Side-chain replacements in a nanobody against a Sphingopyxis autotransporter protein

The starting design was a 113-residue nanobody, modelled against a helical surface of an outer membrane autotransporter barrel domain protein from an unclassified Sphingopyxis. The target sequence may represent a single domain. All structures and changes in binding came from computational predictions, and none was measured.

Target sequence: MDRLDQIIELQSRFGALKQRAHDYRSNLGQQPEDQGLQLLDTVETVSRDQLDTLEKLKAQIIAGNSFLARFTLWMSNRNAAAMERLMNKAEEDVS

Starting nanobody: DVQLQASGGGSVQAGGSLRLSCVASQNISDFIDLGWYRQVPGSQRERVALIFLDWPSYAGSVEGRFTISRDNAKNSIYLQMNNLKPEDSAVYYCRALGDKVYWGQGTQVTVSS

Folding the sequences together gives this model.
Amino acid sequence: MDRLDQIIELQSRFGALKQRAHDYRSNLGQQPEDQGLQLLDTVETVSRDQLDTLEKLKAQIIAGNSFLARFTLWMSNRNAAAMERLMNKAEEDVS
Amino acid sequence: DVQLQASGGGSVQAGGSLRLSCVASQNISDFIDLGWYRQVPGSQRERVALIFLDWPSYAGSVEGRFTISRDNAKNSIYLQMNNLKPEDSAVYYCRALGDKVYWGQGTQVTVSS
């Protein structure tokens, strides 16, 4: 898979995670002890940072600078998969 | 039950540095993420930094000045705070997210101009 295609796929996955976390919010309390609220904070935070990082990486690749591309893509893919599992479990408890 | 013990707070002048430490009572590799949050009286607790699977993330207001790190061998996470500003004054809490959410007791950071 072309590195730009991998970035686009990962951006789609993190965008979906961000939206799933936003939709999940309607099921949460307001207390810091609420595990759901803390999970939401993690997913939204990391997804936003991942989207920003991937956009910067795309610009670097287009400019001919791809020094960190392989490592960054590997980490981003691992992070997306882990957060998808967390959201799958959280959403099962809602339904 | 997991216990988190935060330390390293104190008073400094603007531009100064502090390093916060948080020691867990169990292996920190067991947690989904680990982080630092802060709270000013009358406000909600806000995220400062977290590590998700070795991926650090920062609030915009501290990016470039604060660094979160972990040492699995010492069951500890750290927050290196450089170029401190008066608006960084707050009680700082460490958090671990695992099968439950766990919070440490706060450590006060006071930055005077």
């Amino acid at each position: 898979m072309d590195r730009l295609d991998q970035i686009i796929e990962l951006q789609s996955r993190f965008g979906a995670l961000k939206q799933r976390a936003h939709d999940y919010r309607s099921n949460l309390g307001q207390q810091p002890e609420d595990q759901g609220l803390q999970l939401l904070d993690t997913v939204e935070t990391v997804s936003r940072d991942q989207l920003d990082t991937l956009e910067k990486l795309k610009a670097q690749i287009i400019a001919g600078n791809s020094f960190l591309a392989r490592f960054t893509l590997w980490m981003s893919n691992r992070n997306a998969a882990a957060m998808e599992r967390l959201m799958n479990k959280a959403e099962e408890d809602v339904s | 039950d997991v216990q988190l013990q935060a330390s390293g707070g104190g008073s400094v002048q603007a531009g100064g540095s502090l390093r916060l430490s948080c020691v867990a009572s169990q292996n920190i590799s067991d947690f989904i993420d680990l982080g630092w949050y802060r709270q000013v009286p009358g406000s909600q607790r806000e995220r400062v930094a977290l590590i998700f699977l070795d991926w650090p993330s920062y609030a915009g207001s501290v990016e470039g000045r604060f660094t979160i790190s972990r040492d699995n061998a010492k069951n500890s996470i750290y927050l290196q705070m450089n170029n401190l500003k008066p608006e960084d004054s707050a009680v700082y809490y460490c958090r671990a997210l695992g099968d439950k959410v766990y919070w440490g007791q706060g450590t006060q950071v006071t930055v005077s101009s």

Residues were numbered sequentially along each chain, without an antibody numbering scheme. All three binding loops reached the target. In CDR1, I32 lay against target L86 and D33 hydrogen-bonded to target T42. In CDR2, F52 sat among target T42, V46, N79, A82, M83 and L86, W55 rested on target Q50, T53 and M75, and S57 hydrogen-bonded to target D49. In CDR3, R95 hydrogen-bonded to target Q38 and T42, while L97, G98, D99 and V101 ran along target Q35 and Q38. Framework R47 hydrogen-bonded to target T45, near the like charge of target R48.

1. K100R strengthened predicted binding to the target. Both lysine and arginine at this CDR3 position only grazed target Q35, so the benefit was probably indirect. Nearby, binder V101 came to rest against target D34 and binder W103 gained a hydrogen bond to it, while the backbone hydrogen bond between binder D99 and target Q35 was lost. The replacement was carried forward.

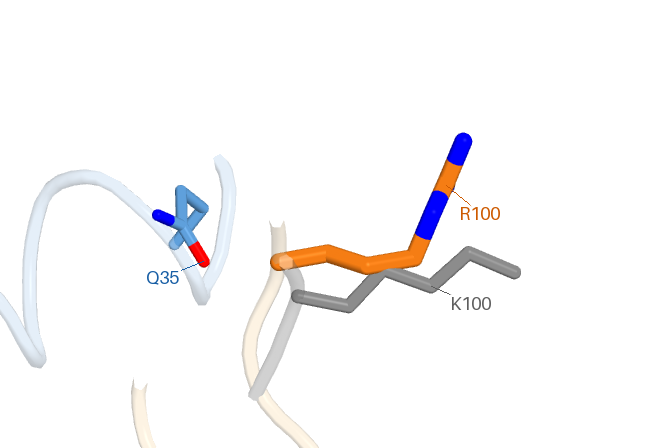
K100R beside target Q35, with the old side chain in gray, the new one in orange and the target in blue. The close-ups each come from a single predicted structure, whose polar contacts are dashed; some don't hold up in repeat predictions, and the text doesn't count them.

2. F52L+V101I greatly reduced predicted binding relative to the best design so far. F52 had occupied the largely nonpolar patch around target V46, A82, M83 and L86, and V101 in CDR3 had contacted target D34, Q35 and Q38. The candidate could not be placed reliably on the target, and the effects of the two replacements could not be separated.

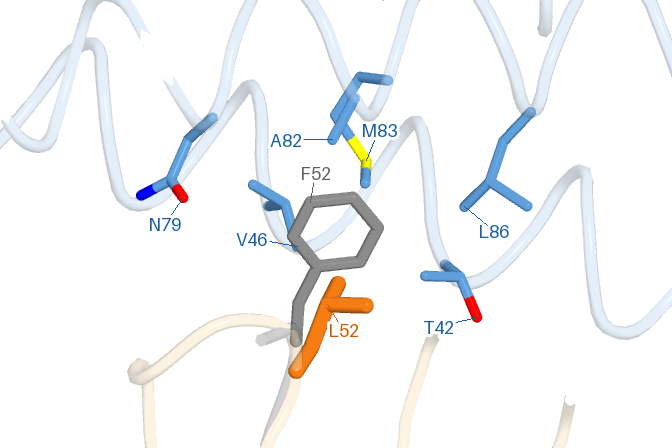
F52L with target T42, V46, N79, A82, M83 and L86.

3. The L53S+D54E candidate appeared, in the model, to bind less strongly than the best design so far. In CDR2, L53 had leaned on target R78 while D54 formed a salt bridge with it. The serine and glutamate merely brushed target N79 and M75, respectively, and binder S57 lost its hydrogen bond to target D49. Releasing R78 plausibly cost more than was recovered elsewhere, including a new hydrogen bond from binder W55 to target D49.

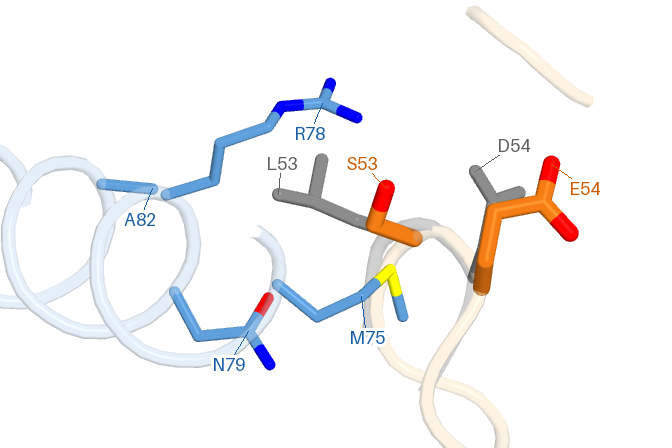
L53S+D54E with target M75, R78, N79 and A82.

4. For F52L+D54E, the computed strength of binding shrank sharply. No dependable pose emerged to show what became of the packing around binder F52 or the salt bridge from binder D54 to target R78. Suspicion fell on F52L, which was shared with candidate 2, although neither candidate isolated it.

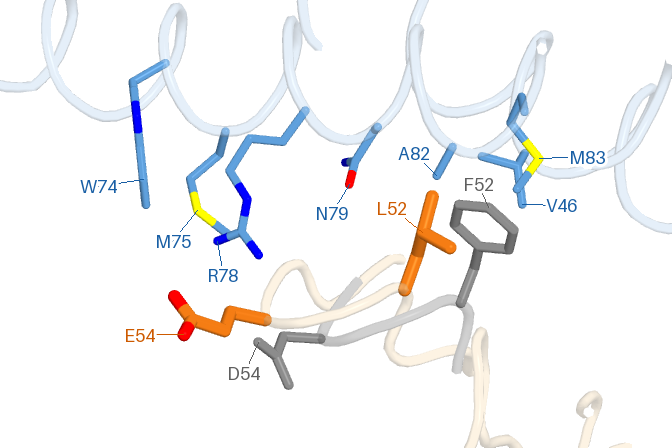
F52L+D54E with target V46, M75, R78, N79, A82 and M83.

5. Given L97Y, the candidate was expected to equal the best design so far in binding. The CDR3 leucine had touched target Q38, whereas the larger tyrosine lay against target L39. Binder W55 and S57 gained contacts with target D49, but binder R95 and V101 lost packing against target Q38 and D34, respectively. These exchanges apparently balanced, and leucine was retained.

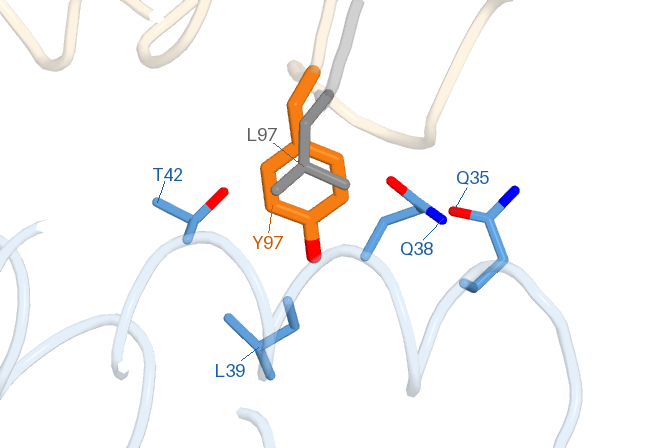
L97Y with target Q35, Q38, L39 and T42.

6. Modelled with the target, F52L+W55F was a far weaker binder. Both CDR2 aromatic side chains became smaller, one losing its ring at the nonpolar patch and the other offering less surface to target Q50, T53 and M75. The complex was too uncertain to yield new contacts, and because F52L was again present, the result said little about W55F.

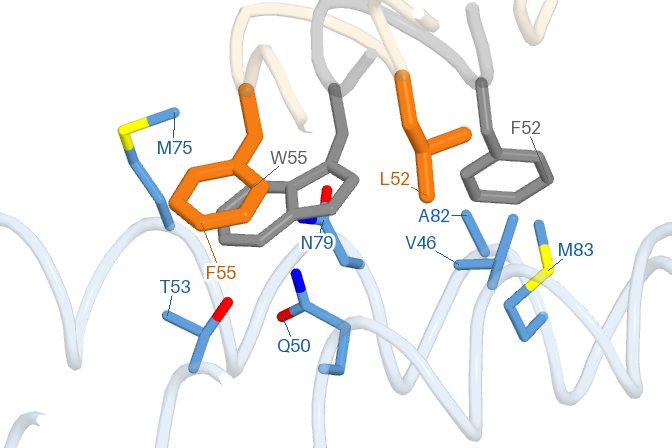
F52L+W55F with target V46, Q50, T53, M75, N79, A82 and M83.

7. L53Q+W55Q greatly weakened predicted binding. Binder Q55 formed a hydrogen bond to target N79 in place of the tryptophan's packing against target Q50, T53 and M75. Binder Q53 only skimmed target R78, N79 and A82, the salt bridge from binder D54 to R78 disappeared, and binder D33 and F52 lost packing against target T42. Flexible polar side chains seemed poor substitutes for nonpolar bulk here, though the share of each replacement was unresolved.

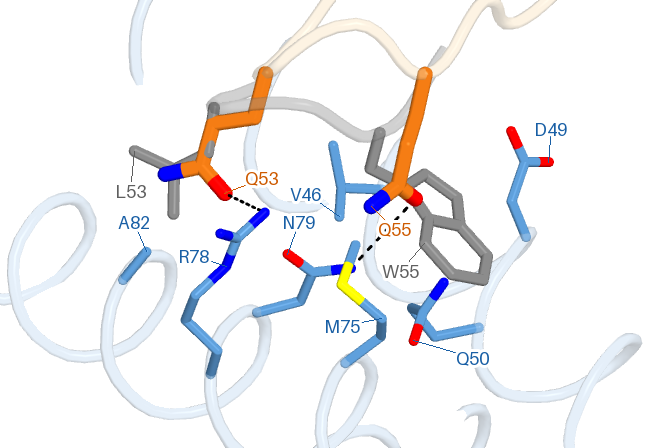
L53Q+W55Q with target V46, D49, Q50, M75, R78, N79 and A82.

8. With F52L alone, predicted engagement of the target was severely reduced. As in candidates 2, 4 and 6, no reliable pose was found, so this replacement was sufficient to account for those losses. Leucine is hydrophobic but smaller than phenylalanine and not flat, which suggested that the patch around target V46, A82, M83 and L86 required a particular shape as well as nonpolar character.

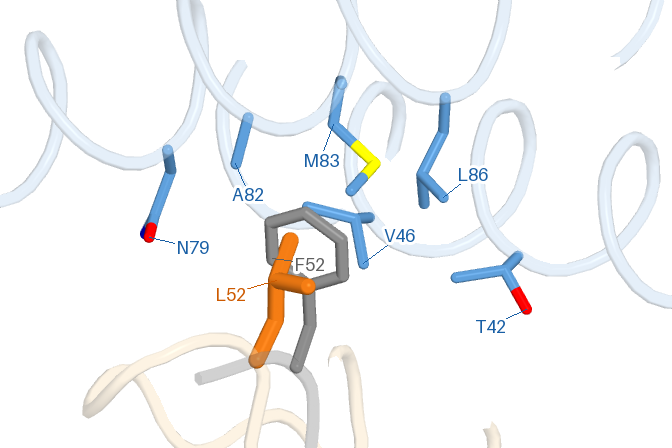
F52L amid target T42, V46, N79, A82, M83 and L86.

9. The S29A+L34M candidate was predicted to bind more strongly than the best design so far. Neither CDR1 position contacted the target consistently, before or after. Elsewhere, binder L97 gained packing against target Q35 and L39, and binder G98 gained a backbone hydrogen bond to Q35, while binder Y37 and R95 lost their polar links to target D41. Position 34 usually faces the nanobody core, so a shift in loop support was possible, but the contacts did not explain the gain. Both replacements were carried forward.

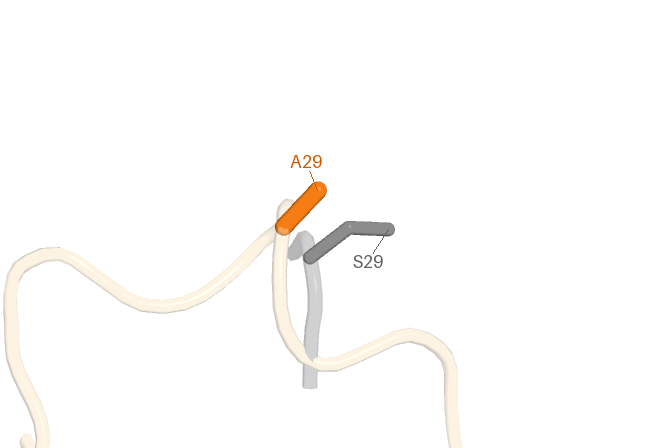
S29A, with no target residue near enough to be drawn.

10. For L53D+D54V, modelled binding fell steeply. The pair put a charge where CDR2 leucine had rested on target R78 and removed the carboxylate that had formed the salt bridge. Moving the acid one position along evidently did not compensate, although the lack of a trustworthy pose left the new contacts unknown.

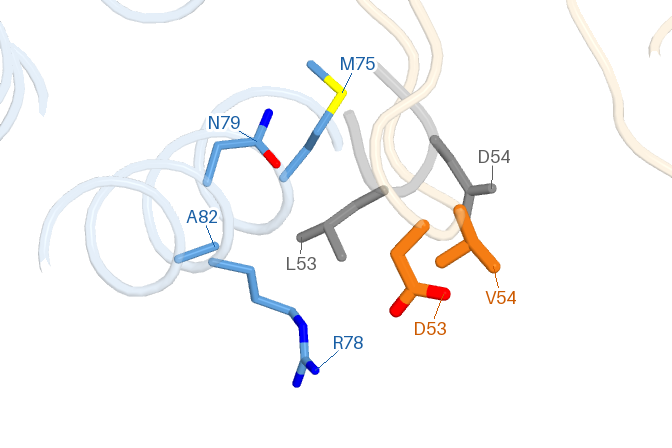
L53D+D54V with target M75, R78, N79 and A82.

11. Given D99E, binding was expected to match that of the best design so far. Either acid at this CDR3 position made only glancing contact with target Q35. The extra methylene preserved the charge and apparently reached nothing useful, and the replacement was not kept.

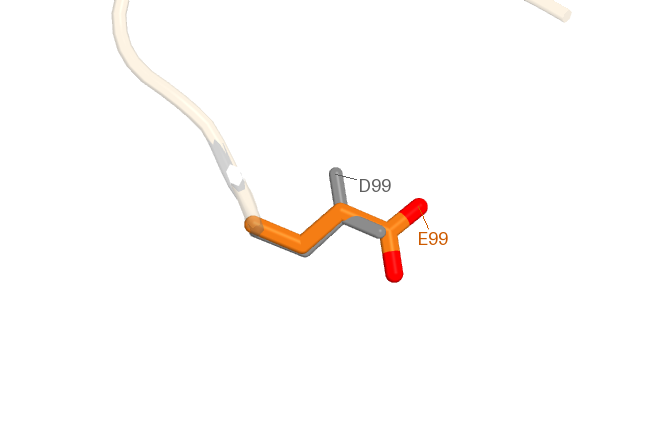
D99E, with no target residue close enough to appear.

12. In the modelled complex, S57T+V101F was a stronger binder. In CDR2, threonine exchanged the serine's hydrogen bond to target D49 for packing against target T45 and D49. In CDR3, valine had touched target E33 and Q38, whereas phenylalanine spread across target Q35, Q38 and L39, with a backbone hydrogen bond to Q35. Binder Y37 regained its hydrogen bond to target D41, binder R95 added one to the backbone of target Q38, and binder L97 left the surface now covered by the ring. Added packing at either site could have produced the gain, and both replacements were carried forward.

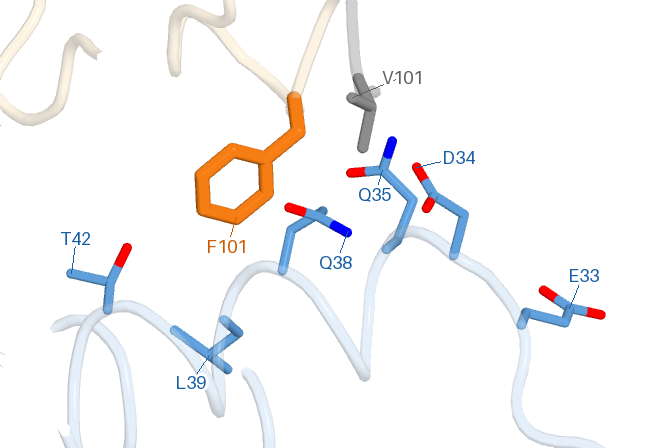
V101F with target E33, D34, Q35, Q38, L39 and T42.

13. R95T severely weakened predicted binding. The CDR3 arginine had lain along target Q38 and hydrogen-bonded to its side chain, its backbone and target T42. Threonine made no consistent contact, probably because it was too short to span the gap. Binder F101 also lost contact with target L39, and binder W103 its hydrogen bond to target D34, suggesting that R95 helped seat the surrounding loop.

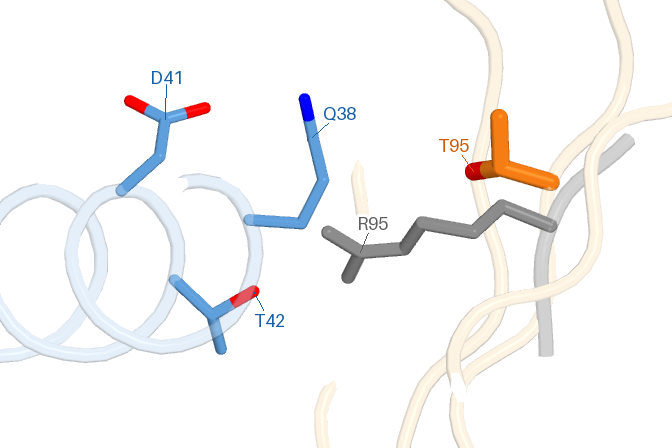
R95T with target Q38, D41 and T42.

14. With I32V+L97Y, predicted engagement was comparable to that of the best design so far. Binder I32 and L97 had both rested on target L86. The shorter valine scarcely reached it, while tyrosine maintained the contact. Together with candidate 5, this suggested that position 97 accepted either bulky side chain. Neither replacement was kept.

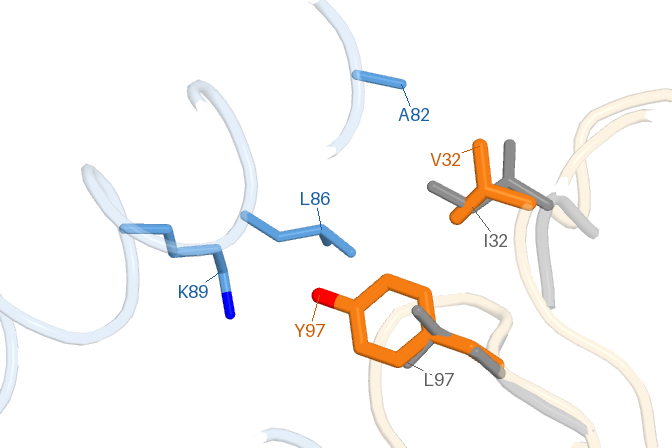
I32V+L97Y with target A82, L86 and K89.

15. The D54E candidate seemed, by computation, to bind about as strongly as the best design so far. Glutamate preserved the CDR2 salt bridge to target R78 despite its extra length. The loss in candidate 3 therefore more likely arose from L53S or from the combination, although the parent designs differed. Aspartate was retained.

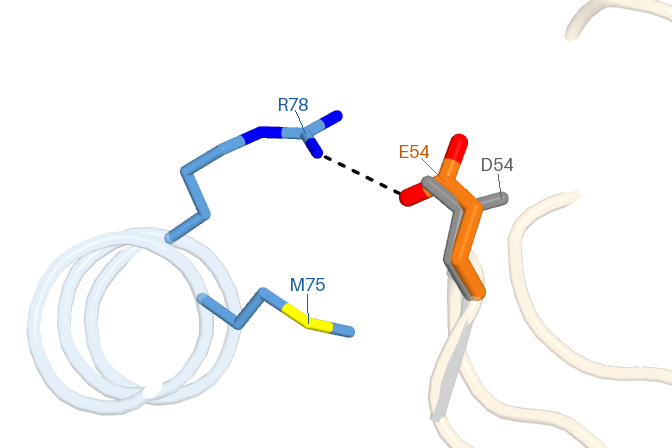
D54E with target M75 and R78.

16. For T57R+R100Q, the predicted strength of binding dropped markedly. Binder R57 formed a salt bridge with target D49 but gave up the threonine's contact with target T45, and binder Q100 only grazed target Q35, against which the arginine had by then settled. Binder D33 also lost its hold on target T42, and binder F52 its contact with target L86. The long side chain at position 57 may have displaced the binder, but a cost from R100Q could not be excluded.

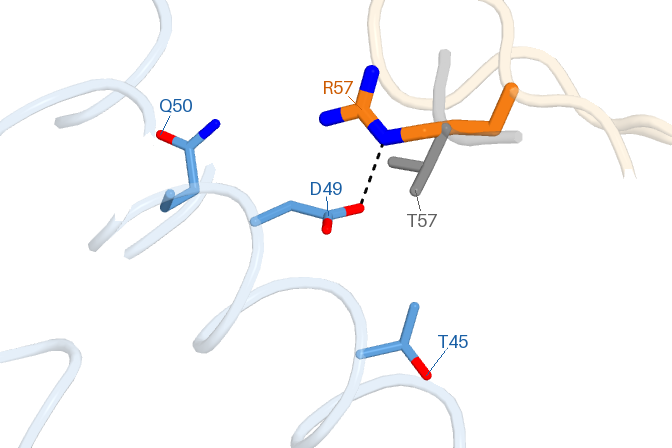
T57R with target T45, D49 and Q50.

17. Given F52Y, the candidate was expected to fall far short of the best design so far in binding. Tyrosine kept the ring and added only a hydroxyl, yet no credible pose remained. Taken with F52L, this suggested a closely fitting site around target V46, A82 and M83 that leucine filled poorly and that had no room or partner for a polar tip.

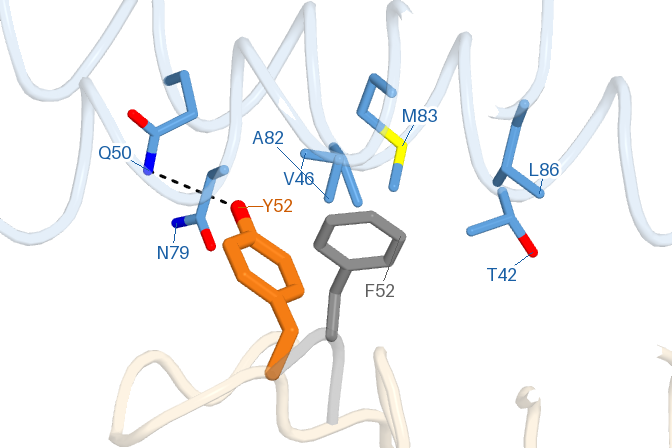
F52Y with target T42, V46, Q50, N79, A82, M83 and L86.

18. Modelled against the target, W55L+R95L was a much weaker binder. Leucine could supply neither the broad ring that W55 had laid on target Q50, T53 and M75 nor its hydrogen bond to target D49. It also lacked the donor groups that R95 had offered target Q38 and T42. The candidate had no reliable placement, and since replacing R95 alone had already been costly, the contribution of W55L was uncertain.

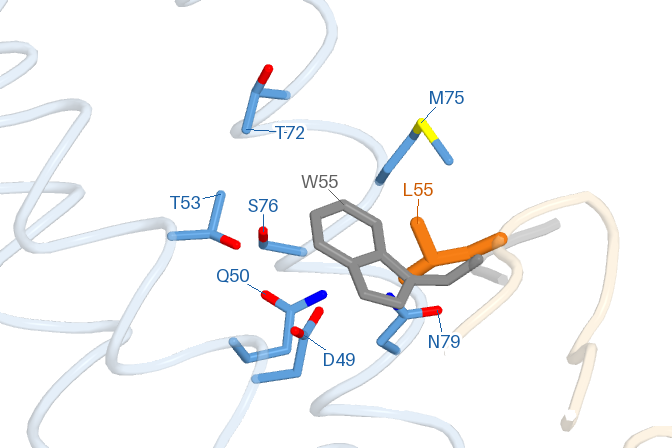
W55L, with the candidate laid onto the earlier design's pose, beside target D49, Q50, T53, M75 and N79.

The best design overall was candidate 12, which carried S29A+L34M+S57T+K100R+V101F. It was predicted to bind far more strongly than the starting design, and its interface was modelled with confidence.

Final nanobody: DVQLQASGGGSVQAGGSLRLSCVASQNIADFIDMGWYRQVPGSQRERVALIFLDWPTYAGSVEGRFTISRDNAKNSIYLQMNNLKPEDSAVYYCRALGDRFYWGQGTQVTVSS

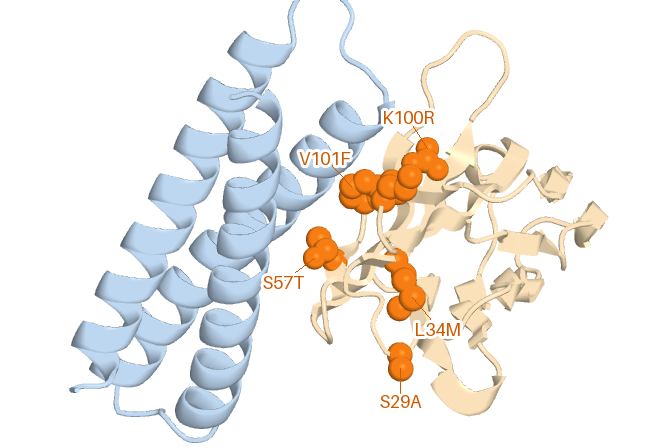
The whole final complex, with the target in pale blue, the binder in pale orange and the side chains that differ from the start as orange spheres.

The predictions favored an interface built on binder F52 and R95, the positions where single replacements caused large losses. Position 52 needed a flat, nonpolar ring against target V46, A82, M83 and L86, and position 95 a long hydrogen-bond donor reaching target Q38 and T42. Paired replacements, which gave less direct evidence, supported tryptophan at 55 against target Q50, T53 and M75, and leucine at 53 with an acid at 54 against target R78. Either aspartate or glutamate served at 54.

Around this core, the predictions favored binder R100, T57 together with F101, and A29 together with M34. Tyrosine at 97 and glutamate at 99 were tolerated without benefit. The changes to avoid were leucine or tyrosine at 52, a shorter side chain at 95, and combinations that made 53 or 55 polar and released target R78. T57R+R100Q was also disfavored, its new salt bridge coming with the loss of established contacts.